Client: The target is a bacterial DUF433 domain-containing protein: MKREQVINRDPEILGGTPVFDGTRVPVQTLIDYLKAGESVDDFLDGFPSVSREQAEAFLQLALNSALAEGDARTA

The starting antibody Fv, numbered sequentially along its heavy (HC) and light (LC) chains, is: VH: QVQLKQSGPGLVQPSQSLSITCTVSGFLLSEAQVHWVRQSPGKGLEWLGVIMRSGRIKYNTPFTSRLSINKDNSKSQVFFKMNSLQSNDTAIYYCARDVPDDGEEDAYWGQGTLVTVSA VL: DILLTQSPVILSVSPGERVSFSCRASQSVSDYLHWYQQRTNGSPRLLIKYADELADGIPSRFSGSGSGTDFTLSINSVESEDIADYYCQQNLFGRLTFGAGTKLELK

Backbone model:
């Protein structure tokens, strides 16, 4: 799933805060849920406008971004 | 039109249990969460818990040991039970559908159930 | 727990005046802050959702503003039917908390 299908930045939605595409739910909310000890299932129950595919794809994008920064330094 | 209708008022003796049924219409319980809130002069509006789309439940910590929430999606009913009531549990109890995350729909509350715990 | 502090406790105004209600959160709730009206013997009625969006059927004299921790509800010209208690409520993380309320009364 491409970034554009996962994350949206629209000035008209929460002032351009990055949200899950097609929703008004900030991607940071999933991170905050996990940091508070909640599960992805708990998050999806609370935020039905977000699909499991989007939530899982976002987590993979975050990992890929962190790994890409490291790869650039060692190449 | 979204509605939440609650079973009638209750007089409860100390240490007994309270049961309230919330019957919903205009939305599906399989696609929404239903919250329970009570209101008293001493503590104002106090969140008690929520039953989620999946049937998973979160309780506010002080109530975890004596509160039970269940639902029947096919009957559009949510069931609230609280045990071991004392006089400070006297309040109006509400079921509510909170503001959904779709950005389109509003919140709706039941009419409230007055519960009086006799001294 | 996210605490919501409302001020003042009581607002006394004359008809036609503008009033503002304050709600402060103990931590950021983004725009997940909603306003309710409760008339005597009534259930809470949603006025404003997501800080600044008017709920269905609510008169345009009501408005909301703010984000993060500081929020304001305003009535630009108070009418006698606006006599009620007003509450802010947050629903970030799926757990609700409410302010203690502000009572609006007419002089």
């Amino acid at each position: 799933m491409k970034r554009e299908q996962v994350i949206n930045r629209d000035p008209e939605i929460l002032g351009g805060t990055p949200v899950f595409d097609g929703t008004r739910v900030p991607v940071q909310t999933l991170i905050d849920y996990l940091k508070a000890g909640e599960s992805v299932d708990d998050f999806l129950d609370g935020f039905p406008s977000v699909s499991r595919e989007q939530a899982e794809a976002f987590l993979q994008l975050a990992l890929n971004s962190a790994l890409a920064e490291g790869d650039a330094r060692t190449a | 039109q979204v509605q939440l209708k609650q079973s009638g008022p209750g007089l409860v003796q100390p240490s007994q249990s309270l049961s309230i049924t919330c019957t919903v219409s205009g939305f599906l319980l399989s696609e929404a969460q239903v919250h329970w809130v009570r209101q008293s002069p001493g503590k104002g509006l106090e969140w008690l818990g929520v039953i989620m789309r999946s049937g998973r439940i979160k309780y506010n910590t002080p109530f975890t040991s004596r509160l039970s929430i269940n639902k029947d999606n096919s009957k559009s009913q949510v069931f609230f039970k609280m045990n071991s009531l004392q006089s400070n549990d006297t309040a109006i109890y509400y079921c509510a559908r909170d503001v959904p995350d779709d950005g389109e729909e509003d919140a709706y509350w039941g009419q409230g159930t007055l519960v009086t715990v006799s001294a | 727990d996210i605490l919501l502090t409302q001020s003042p406790v009581i607002l006394s105004v004359s008809p036609g005046e503008r009033v503002s209600f304050s709600c402060r959160a103990s931590q950021s709730v983004s725009d997940y802050l909603h306003w309710y009206q409760q008339r005597t013997n009534g259930s809470p009625r949603l006025l404003i959702k997501y800080a600044d969006e008017l709920a269905d059927g609510i008169p345009s004299r009501f408005s909301g503003s703010g984000s993060g921790t500081d929020f304001t509800l305003s009535i630009n010209s108070v009418e006698s039917e606006d006599i009620a208690d007003y509450y802010c409520q947050q629903n970030l993380f799926g757990r609700l908390t409410f302010g203690a309320g502000t009572k609006l009364e007419l002089k």

Consultant: All structures and outcomes here come from computational prediction, and none from measurement.

Client: Evaluate LC S30H: better binder, worse binder, or equivalent?

Consultant: A better binder, by prediction. The serine in CDR-L1 has no consistent contact with the target, whereas the longer histidine reaches target D32 and forms a hydrogen bond, which probably explains the gain. This mutant becomes the reference, the design on which new mutations are made and judged.

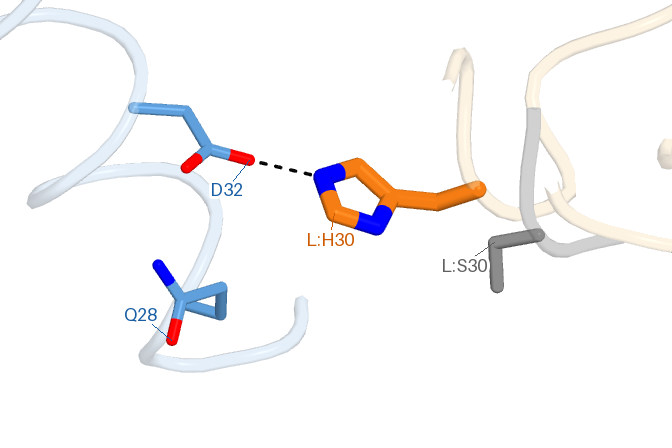
LC S30H near target Q28 and D32, with the old side chain gray, the new one orange and target residues blue. Throughout, dashed lines are the polar contacts of just the one model drawn; the discussion ignores those that don't recur across predictions.

Client: What consequence does HC R56S have for binding?

Consultant: Essentially none is predicted. The CDR-H2 arginine forms salt bridges with target D42 and D45, and rests against target D41 while bonding to its backbone. Serine only grazes this acidic patch, and LC Y32 loses contact with target F47. The contacts don't explain why these losses cost so little. The reference stays.

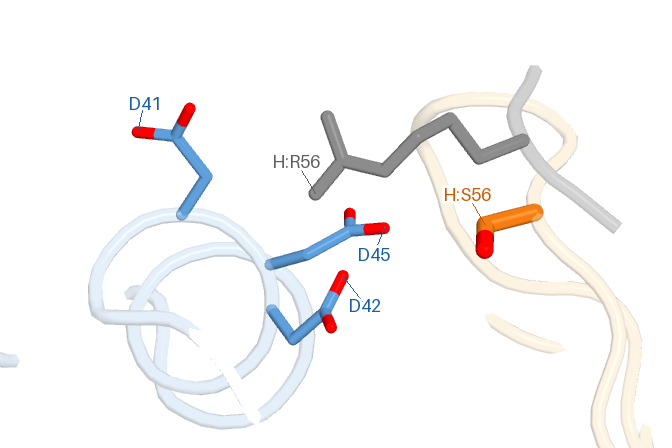
HC R56S with target D41, D42 and D45.

Client: Could HC R56E together with HC D101E weaken the interaction?

Consultant: Yes, it is predicted to weaken it greatly. In the reference, HC R56 pairs with target aspartates, while HC D101 in CDR-H3 fits against target V25, F47 and P48 and hydrogen-bonds to S49. The mutant cannot be placed reliably, so its contacts are unknown. Charge repulsion at HC 56 and excess length at HC 101 are both plausible, but cannot be separated. Neither mutation is kept.

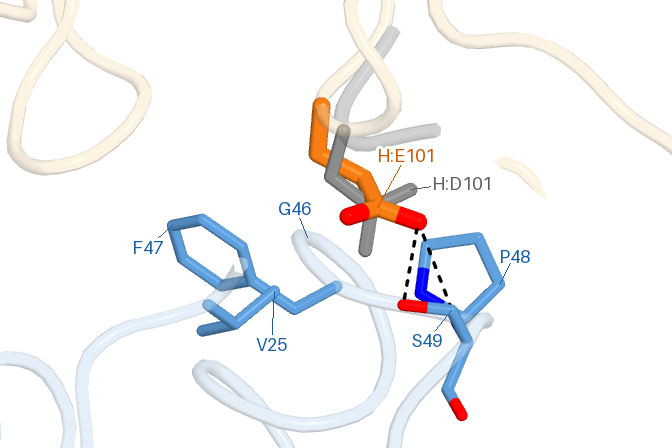
HC D101E with target V25, F47, P48 and S49.

Client: Is binding gained or reduced with LC E53D?

Consultant: Neither; predicted binding is about the same. The CDR-L2 glutamate forms a salt bridge with target R24, and the shorter aspartate makes no lasting contact. That bridge seems dispensable, perhaps because LC D31 also pairs with this arginine. The reference keeps LC E53.

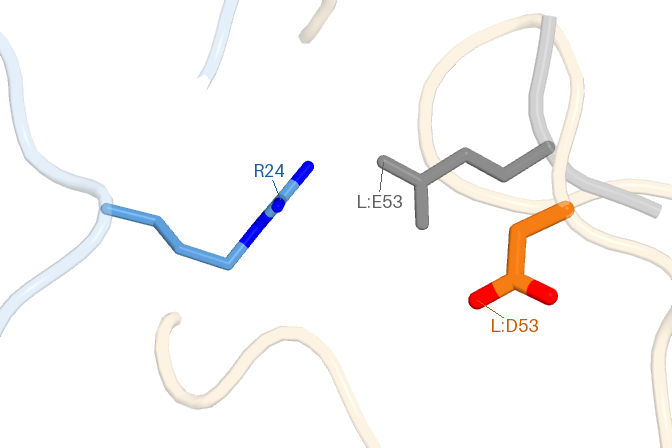
LC E53D with target R24.

Client: Does HC G103E make a better, worse or equivalent binder?

Consultant: A worse one, as modelled. The CDR-H3 glycine only brushes target R24, while glutamate lies against it and adds a salt bridge. That apparently useful contact doesn't explain the decline; possibly the loop needs glycine's flexibility, or is already too acidic. Glycine stays.

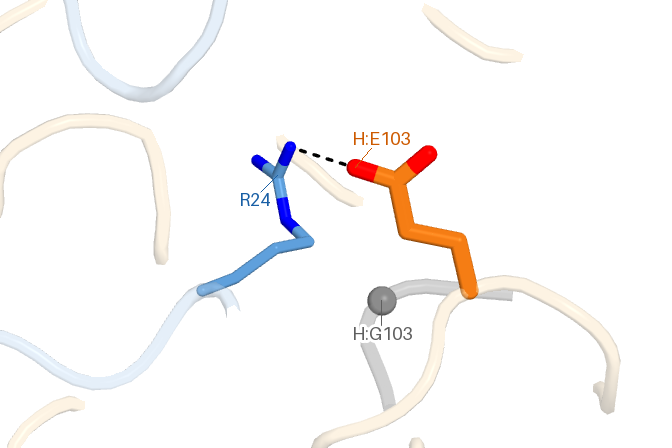
HC G103E with target R24.

Client: What happens to binding with HC R53K plus LC H30R?

Consultant: It is predicted to become weaker. HC R53 in CDR-H2 hydrogen-bonds to the backbone of target L44 and D45; lysine loses those bonds and keeps only the contact with target P48. At LC 30, a salt bridge replaces the hydrogen bond to target D32, and elsewhere HC Q33 gains a bond to the target D45 backbone. Losing arginine's branched hydrogen-bonding group at HC 53 may be the cost, though either mutation could be responsible. Both are dropped.

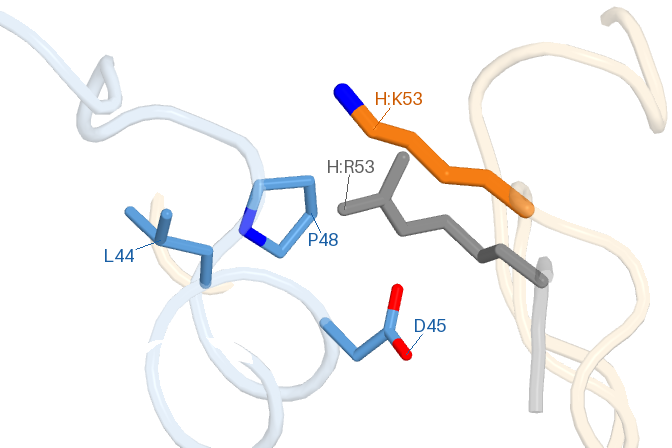
HC R53K with target L44, D45 and P48.

Client: Could LC L92Y weaken the interaction?

Consultant: Unlikely; it is expected to strengthen it. The CDR-L3 leucine only skims target T29, Y33 and F47. Tyrosine settles against target T29 and hydrogen-bonds to both T29 and D32, while its backbone bonds to target Y33. A long ring with a polar tip seems well suited to this helix. Elsewhere, HC K58 gains a salt bridge with target D42, LC Y32 bonds to the target R24 backbone, and the LC G94 backbone bonds to target Y33. This is the new reference.

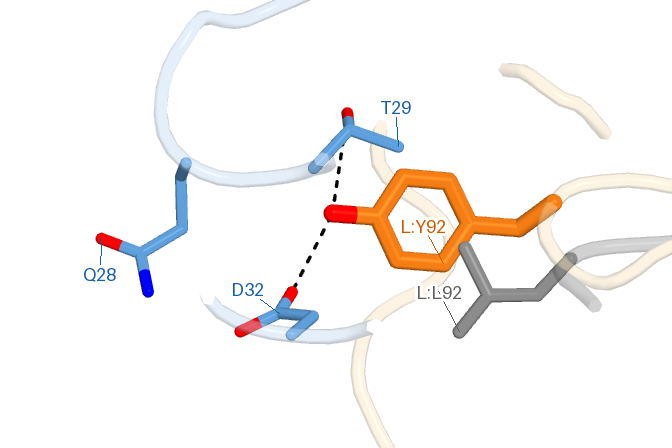
LC L92Y with target Q28, T29 and D32.

Client: Is binding gained or reduced with HC D102Q?

Consultant: Reduced, according to the prediction. This CDR-H3 aspartate has only marginal contact with target R24, and glutamine leans on target S49 instead. The contacts offer no clear cause, though the negative charge may help at a distance or support the loop's shape. The reference is unchanged.

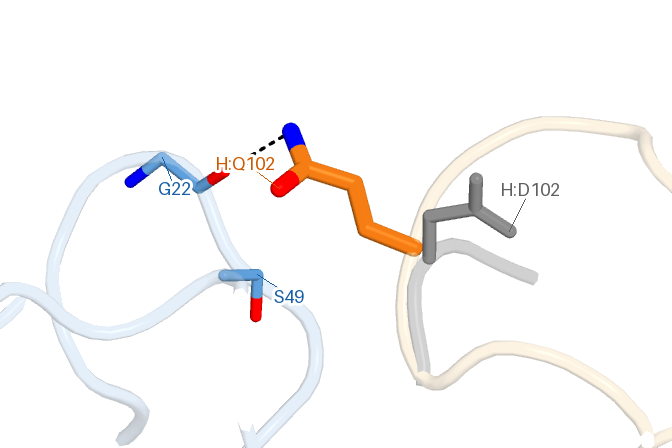
HC D102Q with target G22 and S49.

Client: Evaluate HC R56K with LC G94K: better, worse, or equivalent?

Consultant: Better, as computed. Lysine at HC 56 retains the salt bridge with target D42 but gives up target D41 and D45. In CDR-L3, the new lysine trades glycine's backbone bond to target Y33 for packing against target G46 and F47. The HC S54 backbone also gains a bond to target D45, and LC Y92 gains one to the target T29 backbone. The added packing may help, but the gain belongs to the pair, and both enter the reference.

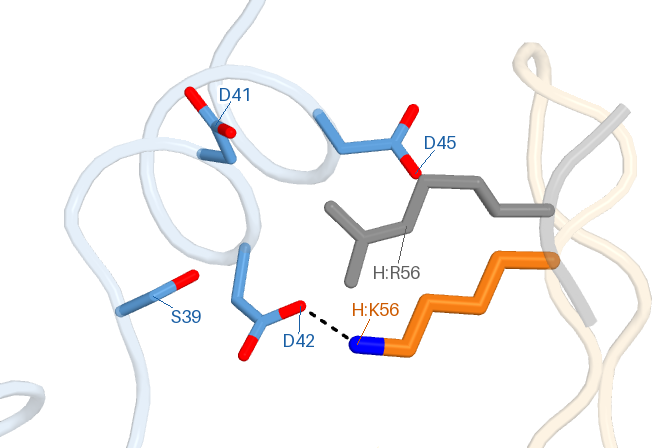
HC R56K with target S39, D41, D42 and D45.

Client: What consequence does LC Y92W have?

Consultant: Modelled binding becomes weaker. Tryptophan still lies against target T29 but loses tyrosine's hydrogen bonds to target T29, D32 and Y33. New contacts from HC R53, HC D101 and LC K94 evidently don't compensate. A larger ring seems a poor substitute for a well-placed hydroxyl, so tyrosine stays.

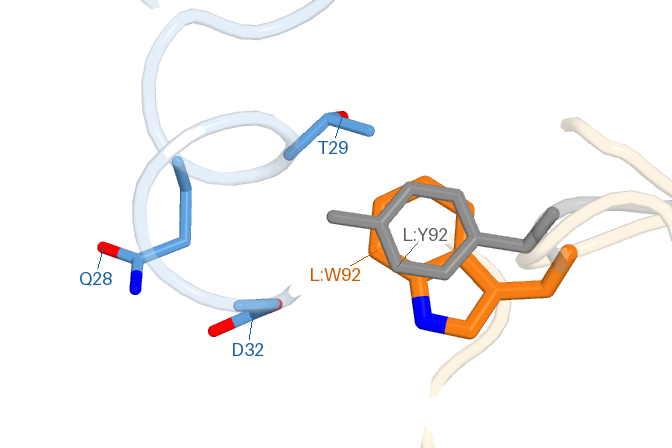
LC Y92W with target Q28, T29 and D32.

Client: Could HC D101Y weaken the interaction?

Consultant: Yes, and the predicted loss is large. Aspartate hydrogen-bonds to both the side chain and backbone of target S49 and nestles against target F47 and P48. Tyrosine keeps only the F47 contact, and HC R53, HC S54 and LC Y92 lose hydrogen bonds too. The bulky ring probably cannot fit where the small carboxylate does, and so disturbs the wider interface. It is not kept.

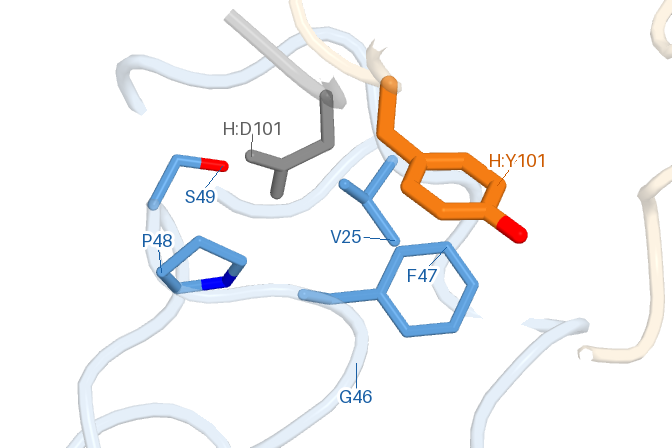
HC D101Y with target V25, F47, P48 and S49.

Client: Is binding gained or reduced with LC K94L?

Consultant: Reduced, in the model. Leucine restores the backbone bond to target Y33 but loses lysine's packing against target G46 and F47. HC K56 regains a salt bridge with target D45, yet HC R53 loses its bond to target L44 and HC S54 its bonds to target D45. A long, flexible side chain may reach along this surface better than a branched one. LC K94 remains.

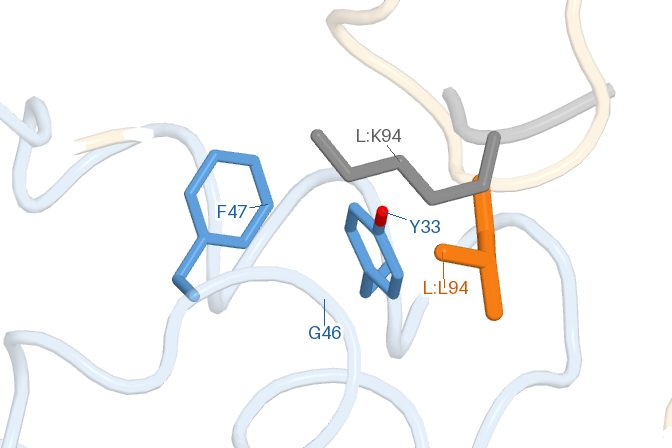
LC K94L with target Y33, G46 and F47.

Client: Is the mutant with HC E104K and LC Y32F better, worse, or equivalent?

Consultant: It is predicted to be a better binder. HC 104 in CDR-H3 has no stable target contact with either side chain. In CDR-L1, phenylalanine keeps the packing against target P26 and F47 but loses tyrosine's bond to the target R24 backbone, while HC D101 regains contact with target V25. These contacts don't clearly explain the gain. The charge reversal might suit a largely acidic site, or the ring might sit better without its hydroxyl. Both mutations join the reference.

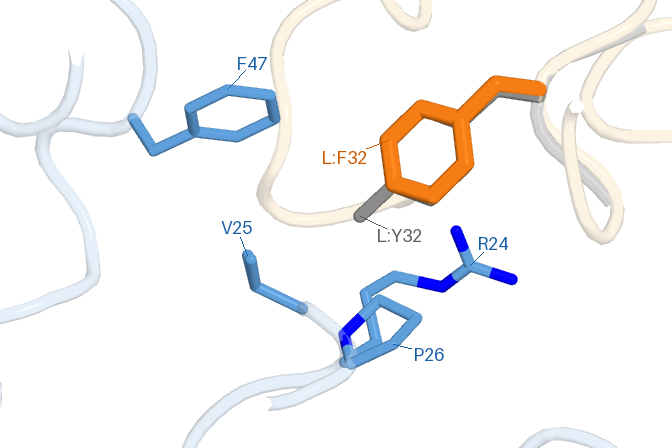
LC Y32F with target R24, V25, P26 and F47.

Client: What do HC R53Q and LC Y92R together do to binding?

Consultant: Predicted binding becomes much weaker. Glutamine at HC 53 keeps the bond to the target D45 backbone but loses target L44 and P48. Arginine at LC 92 replaces tyrosine's whole network with a salt bridge to target D32. HC S54, LC F32 and LC F93 also lose contacts, although HC Q33 and LC K94 gain bonds to the target backbone. With both sites disrupted, neither mutation can take the blame alone. The reference stands.

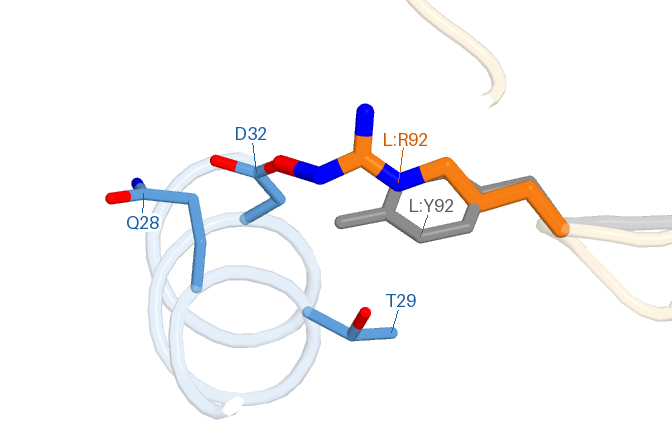
LC Y92R with target Q28, T29 and D32.

Client: Could LC Y92F weaken the interaction?

Consultant: Yes, severely, by prediction. Phenylalanine preserves the packing against target T29 and D32 and the backbone bond to target Y33. Without the hydroxyl, however, the hydrogen bonds to target T29 and D32 disappear, and LC F93 loses contact with target D32. Since the two side chains differ only by that group, this points strongly to the hydroxyl as the source of tyrosine's advantage. Tyrosine is retained.

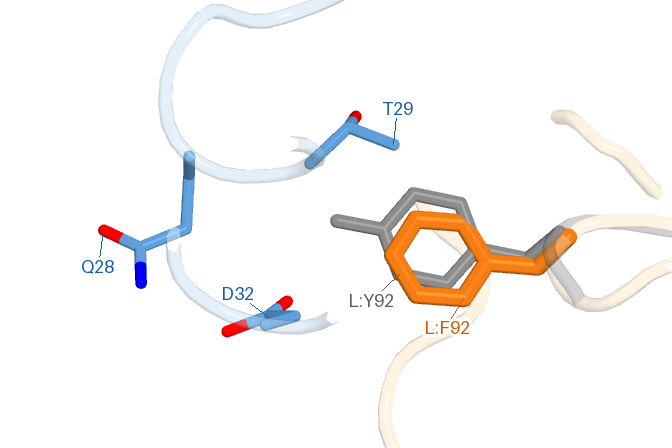
LC Y92F with target Q28, T29 and D32.

Client: Is binding gained or reduced with LC Y92L?

Consultant: Greatly reduced, as computed. Returning to leucine leaves only the backbone bond to target Y33, with no hold on target T29 or D32. Other contacts shift: HC D101 slips off target V25 and P48 toward S49, and LC F93 leaves target A36, while HC R53 gains a salt bridge with target D45 and LC H30 meets target L14. This suggests that tyrosine helps seat the whole binder. The reference keeps it.

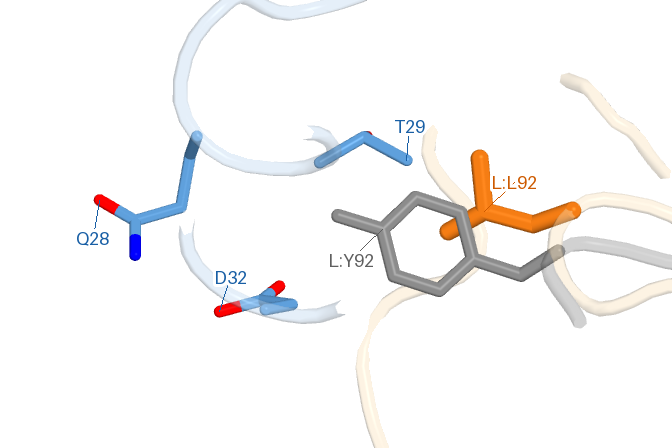
LC Y92L with target Q28, T29 and D32.

Client: Which design comes out best overall?

Consultant: The current reference, carrying HC R56K and E104K with LC S30H, Y32F, L92Y and G94K. It is predicted to bind far better than the start, and its interface is modelled with confidence. Its sequence is: VH: QVQLKQSGPGLVQPSQSLSITCTVSGFLLSEAQVHWVRQSPGKGLEWLGVIMRSGKIKYNTPFTSRLSINKDNSKSQVFFKMNSLQSNDTAIYYCARDVPDDGKEDAYWGQGTLVTVSA VL: DILLTQSPVILSVSPGERVSFSCRASQSVHDFLHWYQQRTNGSPRLLIKYADELADGIPSRFSGSGSGTDFTLSINSVESEDIADYYCQQNYFKRLTFGAGTKLELK

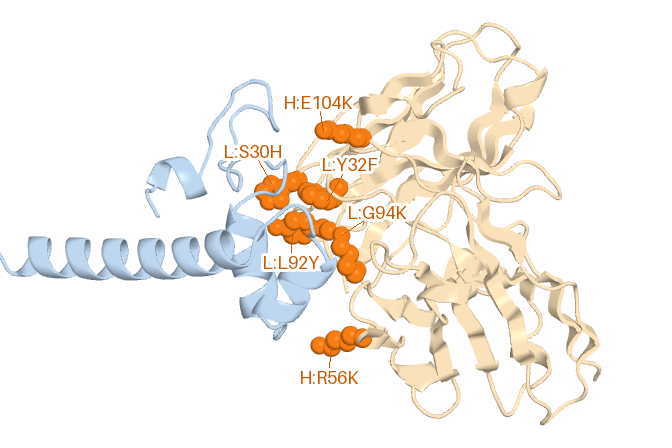
The final complex, with the target pale blue, the binder pale orange and side chains that differ from the start as orange spheres.

Client: What does this target want from a binder?

Consultant: The predictions most clearly favor tyrosine at LC 92, with its hydroxyl bonded to target T29 and D32, and a compact aspartate at HC 101, bonded to target S49. Around them, they favor lysine over leucine at LC 94, beside target G46 and F47, and histidine over serine at LC 30, although that histidine ends up against target P26 rather than D32. Aromatic rings supply further packing: LC F32 against target P26 and F47, and LC F93 against target D32, Y33 and A36.

The favored design meets the target's acidic stretch with hydrogen-bond donors and positive charges: HC R53 and S54 at target L44 and D45, HC K56 at target D42, and HC K58 at target E38. HC 56 also tolerates serine. Arginine looks worth keeping at HC 53, but that evidence comes only from paired mutations, as does the support for HC K56, HC K104 and LC F32.

The predictions argue against losing the LC 92 hydroxyl, putting a bulky ring at HC 101, or introducing HC D102Q or G103E. They also caution against chasing salt bridges to target R24, which LC D31 and Y50 already engage: removing the one from LC 53 changes little, and the mutant that adds one from HC 103 fares worse.